Side-chain replacements in a minibinder for a bacterial glyoxalase superfamily protein

The target is a bacterial glyoxalase/bleomycin resistance protein/dioxygenase superfamily protein.

Target sequence: MADQFKEQGAFSWLELSTPDLAGSRAFYSRLFGWKTEPWSGAEDYALIKVGSREVGGMTPLRPGQRKPAGWGAYVTVTDVDATAAKAEELGGKVLVPPTEITRVGRFCVIQDPQGAVITAITYRRP

Starting binder sequence: GDPADEIEDPFIRSAFRSYVDRYGEDSPIVKAMYVEARRADRPQRDRERRFGPAAGPYLTFAHFRAFSLLEAEVRAAEQ

Predicted structure:
């Protein structure tokens, strides 16, 4: 597809939160053949590459969290403020309201009526 | 002292520290990133306090992306 950071509804990033970053890197490298490297040398974020494409990342659980390992997804939307309002209309919950991240764009965190969580994000144009 | 120690969020601190290791703490890139890291730090801690674990794990990508975009801006300005 043309550009997952611009196309409404496209998955733009996948991120693993894991209690054992080195173990997860080894597991998925062997399972899927993913190549991983530290993002800008940072040991706390492994960038996942398939060929030349950066497709996601892996990072440790945040300190003090007892949450199990899990994948999170970012979905591109044209207007995250409208998306958050629509999510509530559809019976979901907005767990984090639309929030600006400088240079990146605006995101929100949504829980669907069945309890699953996803991040919607409008990326800032260059 | 180490300017990274003033950053409370561990992932923002880690991202910033990686640029210190690459460029040195006196570089224009690191100086610009320190300003952005300090600006992002407190709002990130406040969000985690207010919204809990549901808000936490998915923000690391956004902070690394923000630093990558800032790095590109500073490099372009140096030409």
């Amino acid at each position: 597809m043309a550009d997952q950071f611009k196309e409404q509804g496209a998955f733009s990033w996948l991120e693993l939160s894991t209690p054992d970053l080195a173990g997860s890197r080894a597991f998925y490298s062997r399972l899927f053949g993913w190549k991983t490297e530290p993002w800008s040398g940072a040991e706390d974020y492994a960038l996942i590459k398939v060929g030349s494409r950066e497709v996601g990342g892996m990072t440790p659980l945040r300190p003090g969290q007892r949450k199990p390992a899990g994948w999170g997804a970012y979905v591109t939307v044209t207007d995250v403020d409208a998306t958050a309002a629509k999510a509530e209309e559809l019976g979901g919950k907005v767990l984090v309201p639309p929030t600006e991240i400088t240079r990146v764009g605006r995101f929100c965190v949504i829980q669907d009526p069945q309890g699953a969580v996803i991040t919607a994000i409008t990326y800032r144009r260059p | 002292g180490d300017p990274a120690d003033e950053i409370e969020d561990p992932f923002i601190r880690s991202a910033f520290r990686s640029y210190v290791d690459r460029y040195g703490e006196d570089s224009p890139i690191v100086k610009a990133m320190y300003v952005e890291a300090r600006r992002a730090d407190r709002p990130q801690r406040d969000r985690e306090r207010r919204f809990g674990p549901a808000a936490g794990p998915y923000l690391t990508f956004a902070h690394f992306r923000a630093f990558s975009l800032l790095e590109a801006e500073v490099r372009a300005a140096e030409q």

All structures and effects described here come from computation, not from experiment.

1. In which direction do R22S and F61I together push the starting binder's predicted binding? Downward. Binder R22 only grazes target S40, whereas binder F61 nestles among the target's aromatic W13, W39, Y74 and Y123. The variant cannot be placed reliably. Losing the ring is the likelier cause, though the two replacements are not separated.

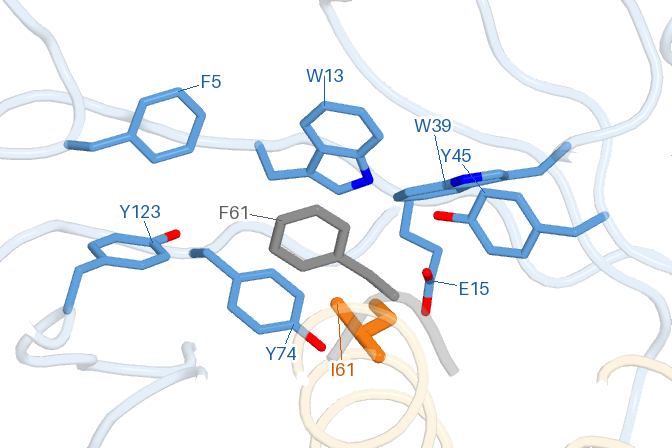
F61I overlaid on the earlier pose near target W13, W39 and Y74, with the old side chain gray, the new one orange and target residues blue. Throughout, dashed lines are the polar contacts of just the one model drawn; a bond that most other predictions lack is treated as absent in the text.

2. Does L69M strengthen the binder's modelled hold on the target? No, it stays roughly where it was. Leucine and methionine both rest against target R103, suggesting that either nonpolar chain can cover the arginine's hydrocarbon stem.

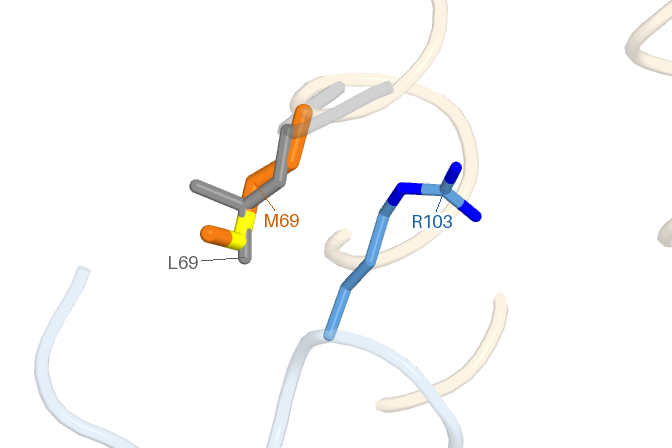
L69M beside target R103.

3. Is P57D predicted to enhance affinity, reduce it or leave it alone? To enhance it. The proline in binder helix 3 makes only glancing contacts, while aspartate lies against target Q65 and hydrogen-bonds to it. Engaging this polar loop plausibly explains the gain. This design becomes the baseline, the best so far, on which further replacements are made.

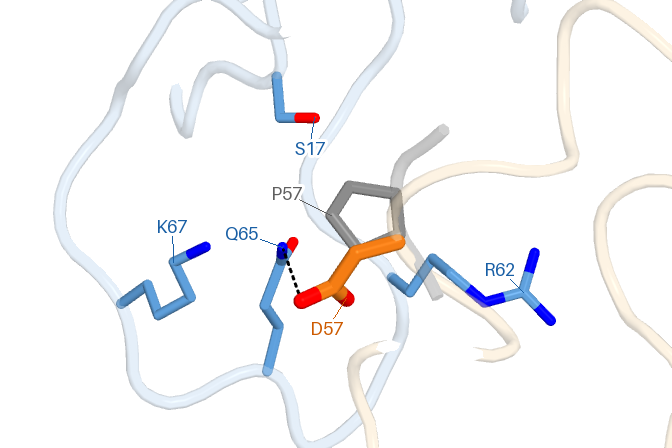
P57D with target S17, R62, Q65 and K67.

4. Where does the design with A54D and F61P stand against the baseline in predicted binding? Far behind, with no dependable bound structure. Binder A54 touches target L95, an unpromising neighbour for a charge. Proline at binder position 61 removes the aromatic ring and may disturb both helix 3 and the backbone hydrogen bond to target E15. Either replacement could contribute.

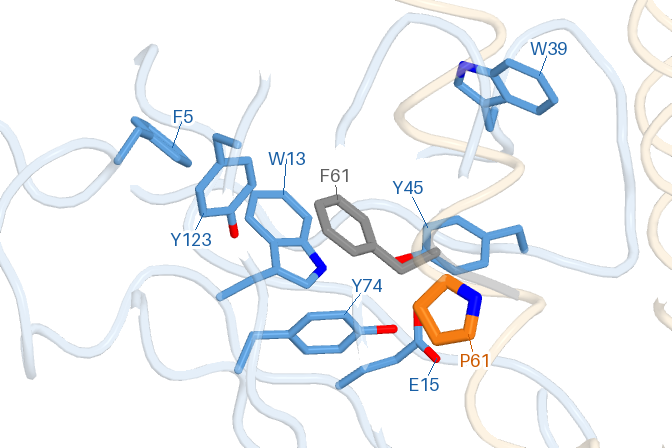
F61P with target W13, E15, W39 and Y74.

5. Which way do F11D and A62L move computed binding? Sharply downward. In the baseline, binder F11 lies on target P60 and R62, and binder A62 meets target I101. The variant's placement is uncertain, so this pair cannot distinguish lost packing at position 11 from crowding at 62.

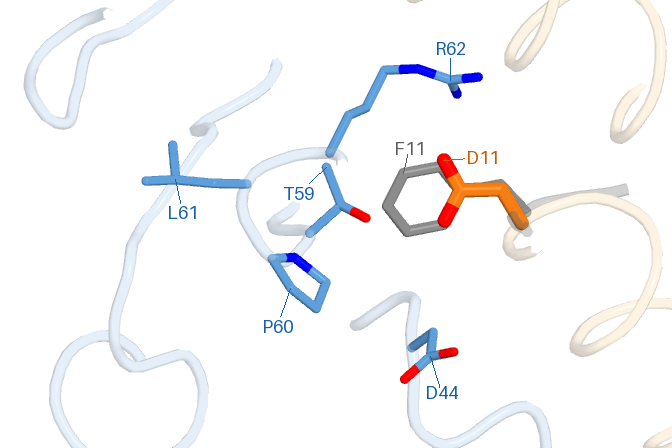
F11D overlaid on the earlier pose near target D44, P60 and R62.

6. Does F51Y tighten the predicted grip on the target? No, it is about the same. Either ring reaches from binder helix 2 to target V96 and P97, so the added hydroxyl seems to offer this nonpolar patch little.

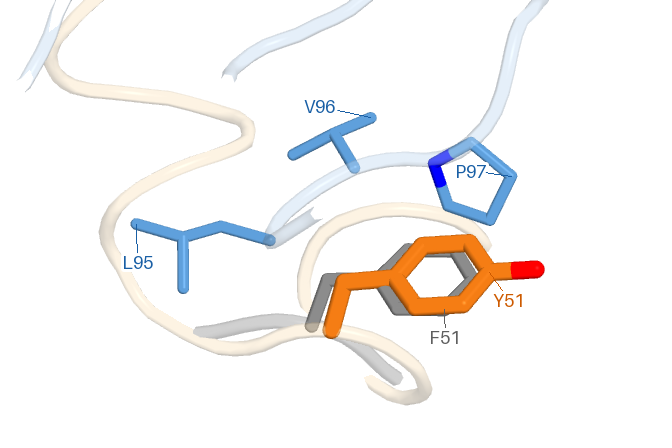
F51Y beside target L95, V96 and P97.

7. Is F61G expected to be affinity-enhancing, affinity-reducing or affinity-neutral? Strongly affinity-reducing, and no convincing complex emerges. Glycine leaves nothing to fill the space among target W13, W39, Y74 and Y123, and may also loosen the helix. Because this replacement comes alone, it ties the loss to binder position 61.

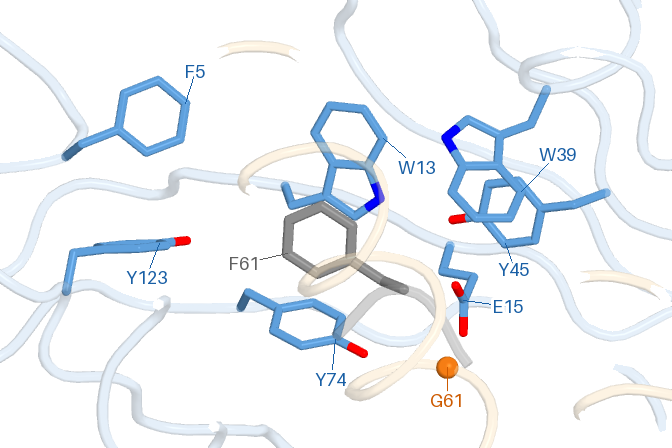
F61G amid target W13, W39, Y74 and Y123.

8. How does the design with D9W and L59F compare with the baseline in modelled binding? It falls far behind. Tryptophan gives up binder D9's salt bridge to target R62 and scarcely reaches that residue. Binder F59 keeps the leucine's contact with target F107 and adds I101. The lost charge pair or the bulkier ring could be responsible; an extra contact is no guarantee of improvement.

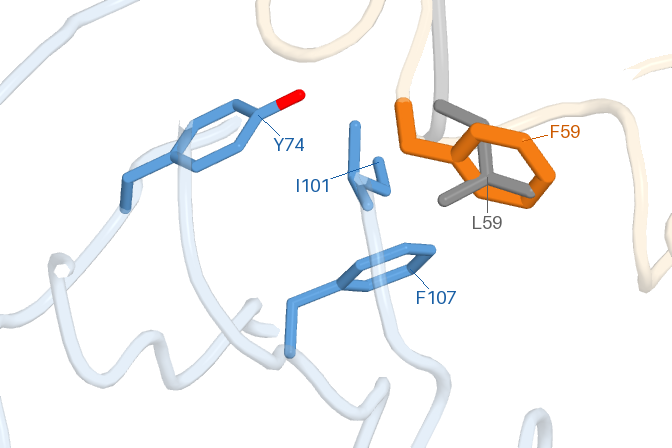
L59F with target Y74, I101 and F107.

9. In which direction do P43L and A62L push predicted binding? Upward. Binder L43 reaches target T99, where proline had no lasting contact, and binder L62 touches target F107 as well as I101. Fuller nonpolar packing on these strands is a reasonable explanation, although neither replacement can take sole credit. Both join D57 in the baseline.

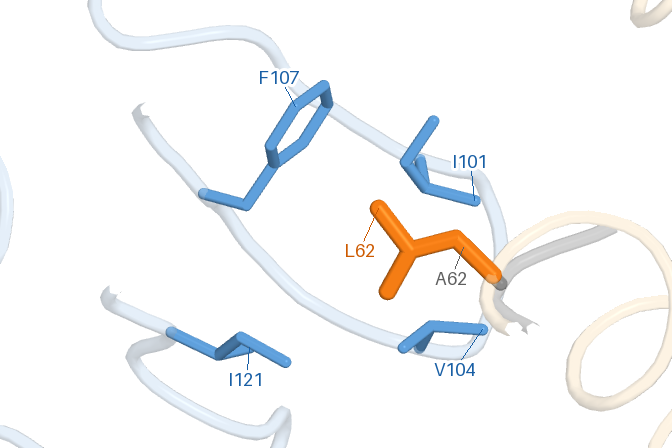
A62L among target I101, V104, F107 and I121.

10. Does D57A strengthen the computed hold on the target? No, it weakens it. In this baseline, binder D57 sits against target Q65 and K67 and hydrogen-bonds to the backbone of R66 and K67. Alanine only skims the loop, probably because it is short and has no side-chain hydrogen-bond acceptor.

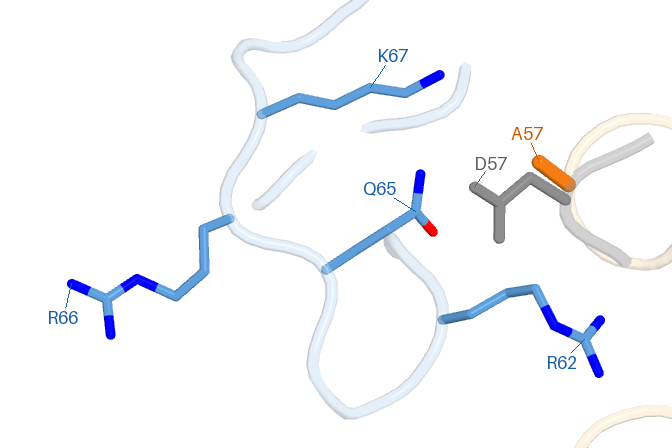
D57A beside target R62, Q65, R66 and K67.

11. How should D57P be classed for predicted affinity: enhancing, reducing or neutral? Strongly reducing. Proline leans on target R62 but loses the hydrogen bonds to R66 and K67. Binder L43 and R47 also lose touch with target T99, so the disturbance appears to spread to helix 2.

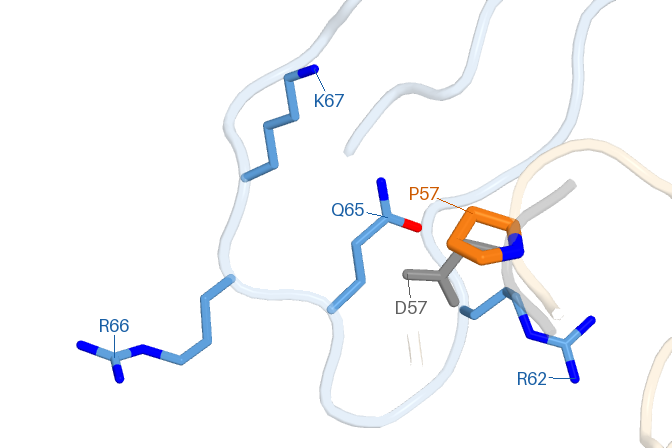
D57P beside target R62, Q65, R66 and K67.

12. Where does the D57E design stand in expected binding? Level with the baseline, which keeps D57. Glutamate still contacts target Q65 and K67, bonds to the backbone of R66, and also reaches R62. The loop seems to accommodate either length of acidic side chain.

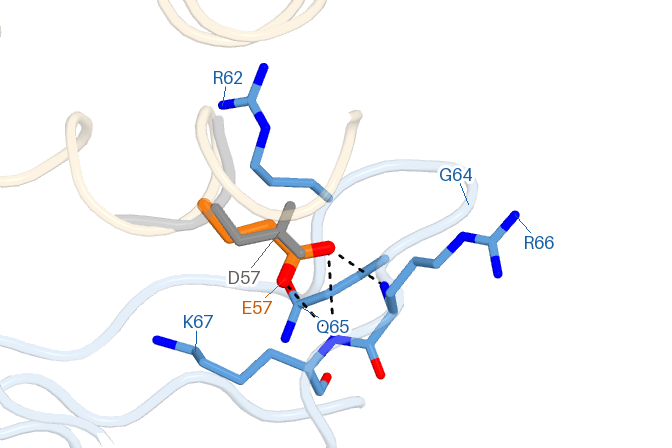
D57E with target R62, Q65, R66 and K67.

13. Which way does R65K shift modelled binding? Neither way, to any clear degree. Binder R65 lies against target F5, W39, V104 and Y123, while lysine keeps only W39 and V104. The other contacts appear dispensable, at least while a long, positively charged chain remains.

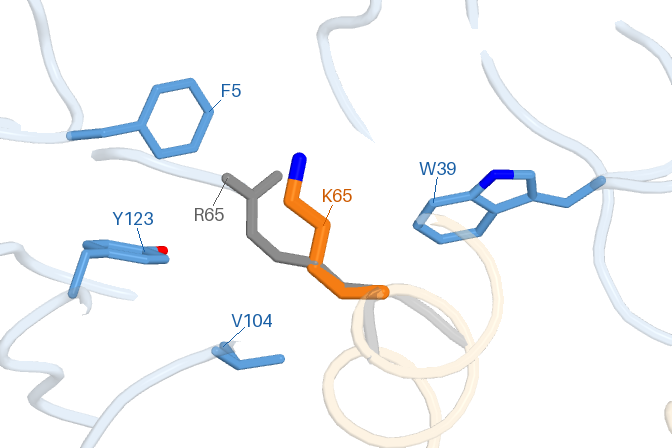
R65K among target F5, W39, V104 and Y123.

14. Does F11D by itself improve the baseline's predicted hold? No, binding gets weaker. Aspartate forms a salt bridge with target R62 but gives up the ring's packing on D44 and P60. Nearby, binder S14 and S18 lose their hydrogen bonds to target D44 and S40. A charge pair evidently does not make up for a broad side chain that may help seat helix 1.

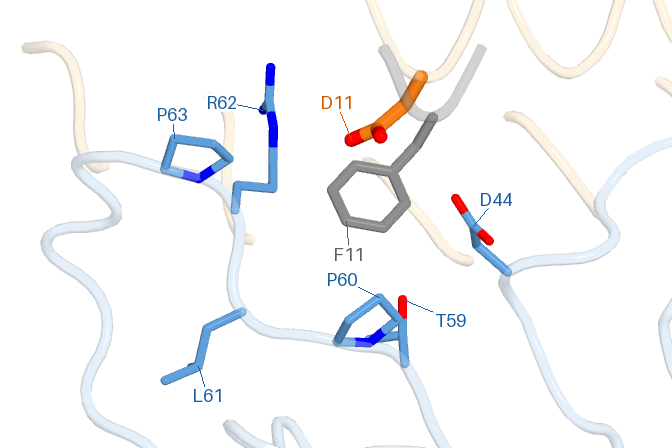
F11D with target D44, P60, R62 and P63.

15. Is R22A computed to be affinity-enhancing, affinity-reducing or affinity-neutral? Affinity-neutral. Binder R22 touches target S40, and alanine finds no consistent partner. That contact seems to matter little, which supports F61I as the likelier source of the loss in design 1.

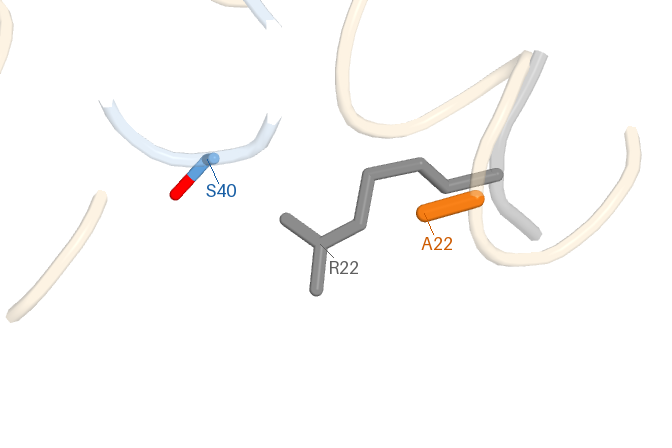
R22A near target S40.

16. Where do Y19S and D57Y together leave predicted binding? Level with the baseline. Serine loses binder Y19's hydrogen bond to target S40. Binder Y57 gives up the bonds to target R66 and K67 but lies against R62 and Q65. Packing may substitute for hydrogen bonding at this loop, though opposing effects of the two replacements cannot be excluded.

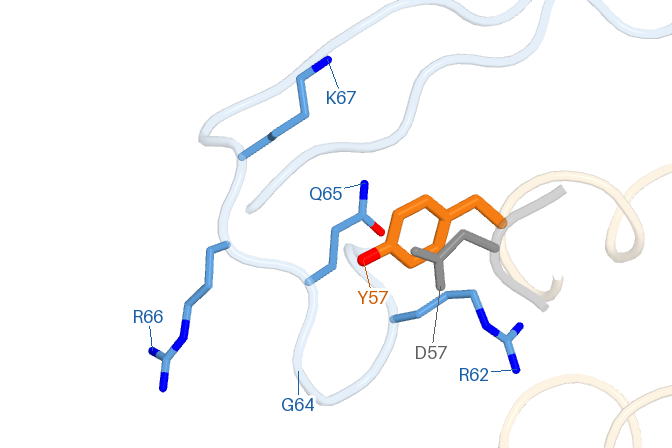
D57Y with target R62, Q65, R66 and K67.

17. In which direction does R47L push computed binding? Upward. The arginine in binder helix 2 hydrogen-bonds to target T99, whereas leucine settles against both V96 and T99. A compact nonpolar side chain probably suits this largely hydrophobic stretch better than a long charged one. L47 enters the baseline.

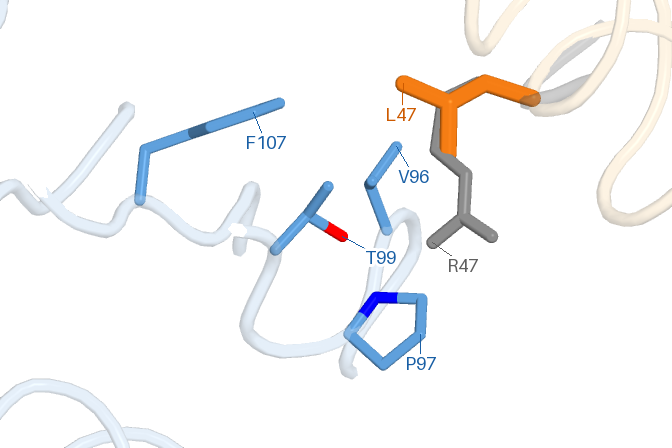
R47L with target V96, P97, T99 and F107.

18. Does E73D strengthen the modelled hold on the target? No, it stays about where it was, and the baseline keeps E73. Aspartate retains the salt bridge to target R103 and adds one to R125, while binder R65 and L69 gain hydrogen bonds to the target's tail. The contacts do not explain why no benefit follows.

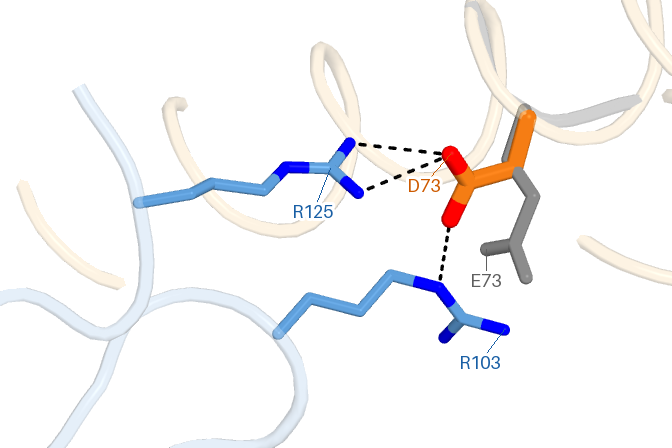
E73D with target R103 and R125.

The best overall is design 17, which carries P43L, R47L, P57D and A62L. It has a confidently modelled interface and is predicted to bind far better than the starting binder.

Its sequence: GDPADEIEDPFIRSAFRSYVDRYGEDSPIVKAMYVEARRADRLQRDLERRFGPAAGDYLTFLHFRAFSLLEAEVRAAEQ

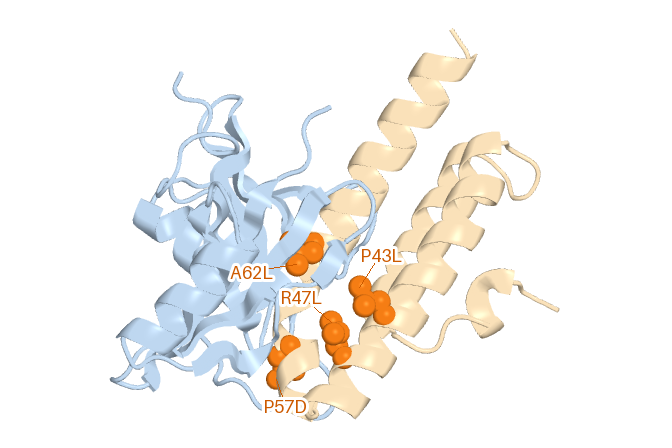
The whole final complex, with the target pale blue, the binder pale orange and the side chains from P43L, R47L, P57D and A62L as orange spheres.

The predictions favor a binder centred on helix 3, with phenylalanine at position 61 among target W13, W39 and Y74. Binder position 57 does best with a side chain that reaches the target loop around Q65: aspartate and glutamate serve about equally, and tyrosine is tolerated alongside Y19S. On helix 1, they favor keeping the F11 ring against target D44, P60 and R62.

Along the target's hydrophobic strands, the predictions favor leucine at binder position 47, facing target V96 and T99. They also favor the pair of binder L43 and L62, although only L62 keeps steady contacts in the final model, with target Y74, I101, F107 and I121. Binder positions 51, 65, 69 and 73 accept the conservative replacements tried, and 22 accepts alanine, all without clear gain.

The predictions argue against glycine at binder position 61, alanine or proline at 57, and aspartate at 11. They also disfavor R22S with F61I, A54D with F61P, and D9W with L59F, though each of these is judged only as a pair.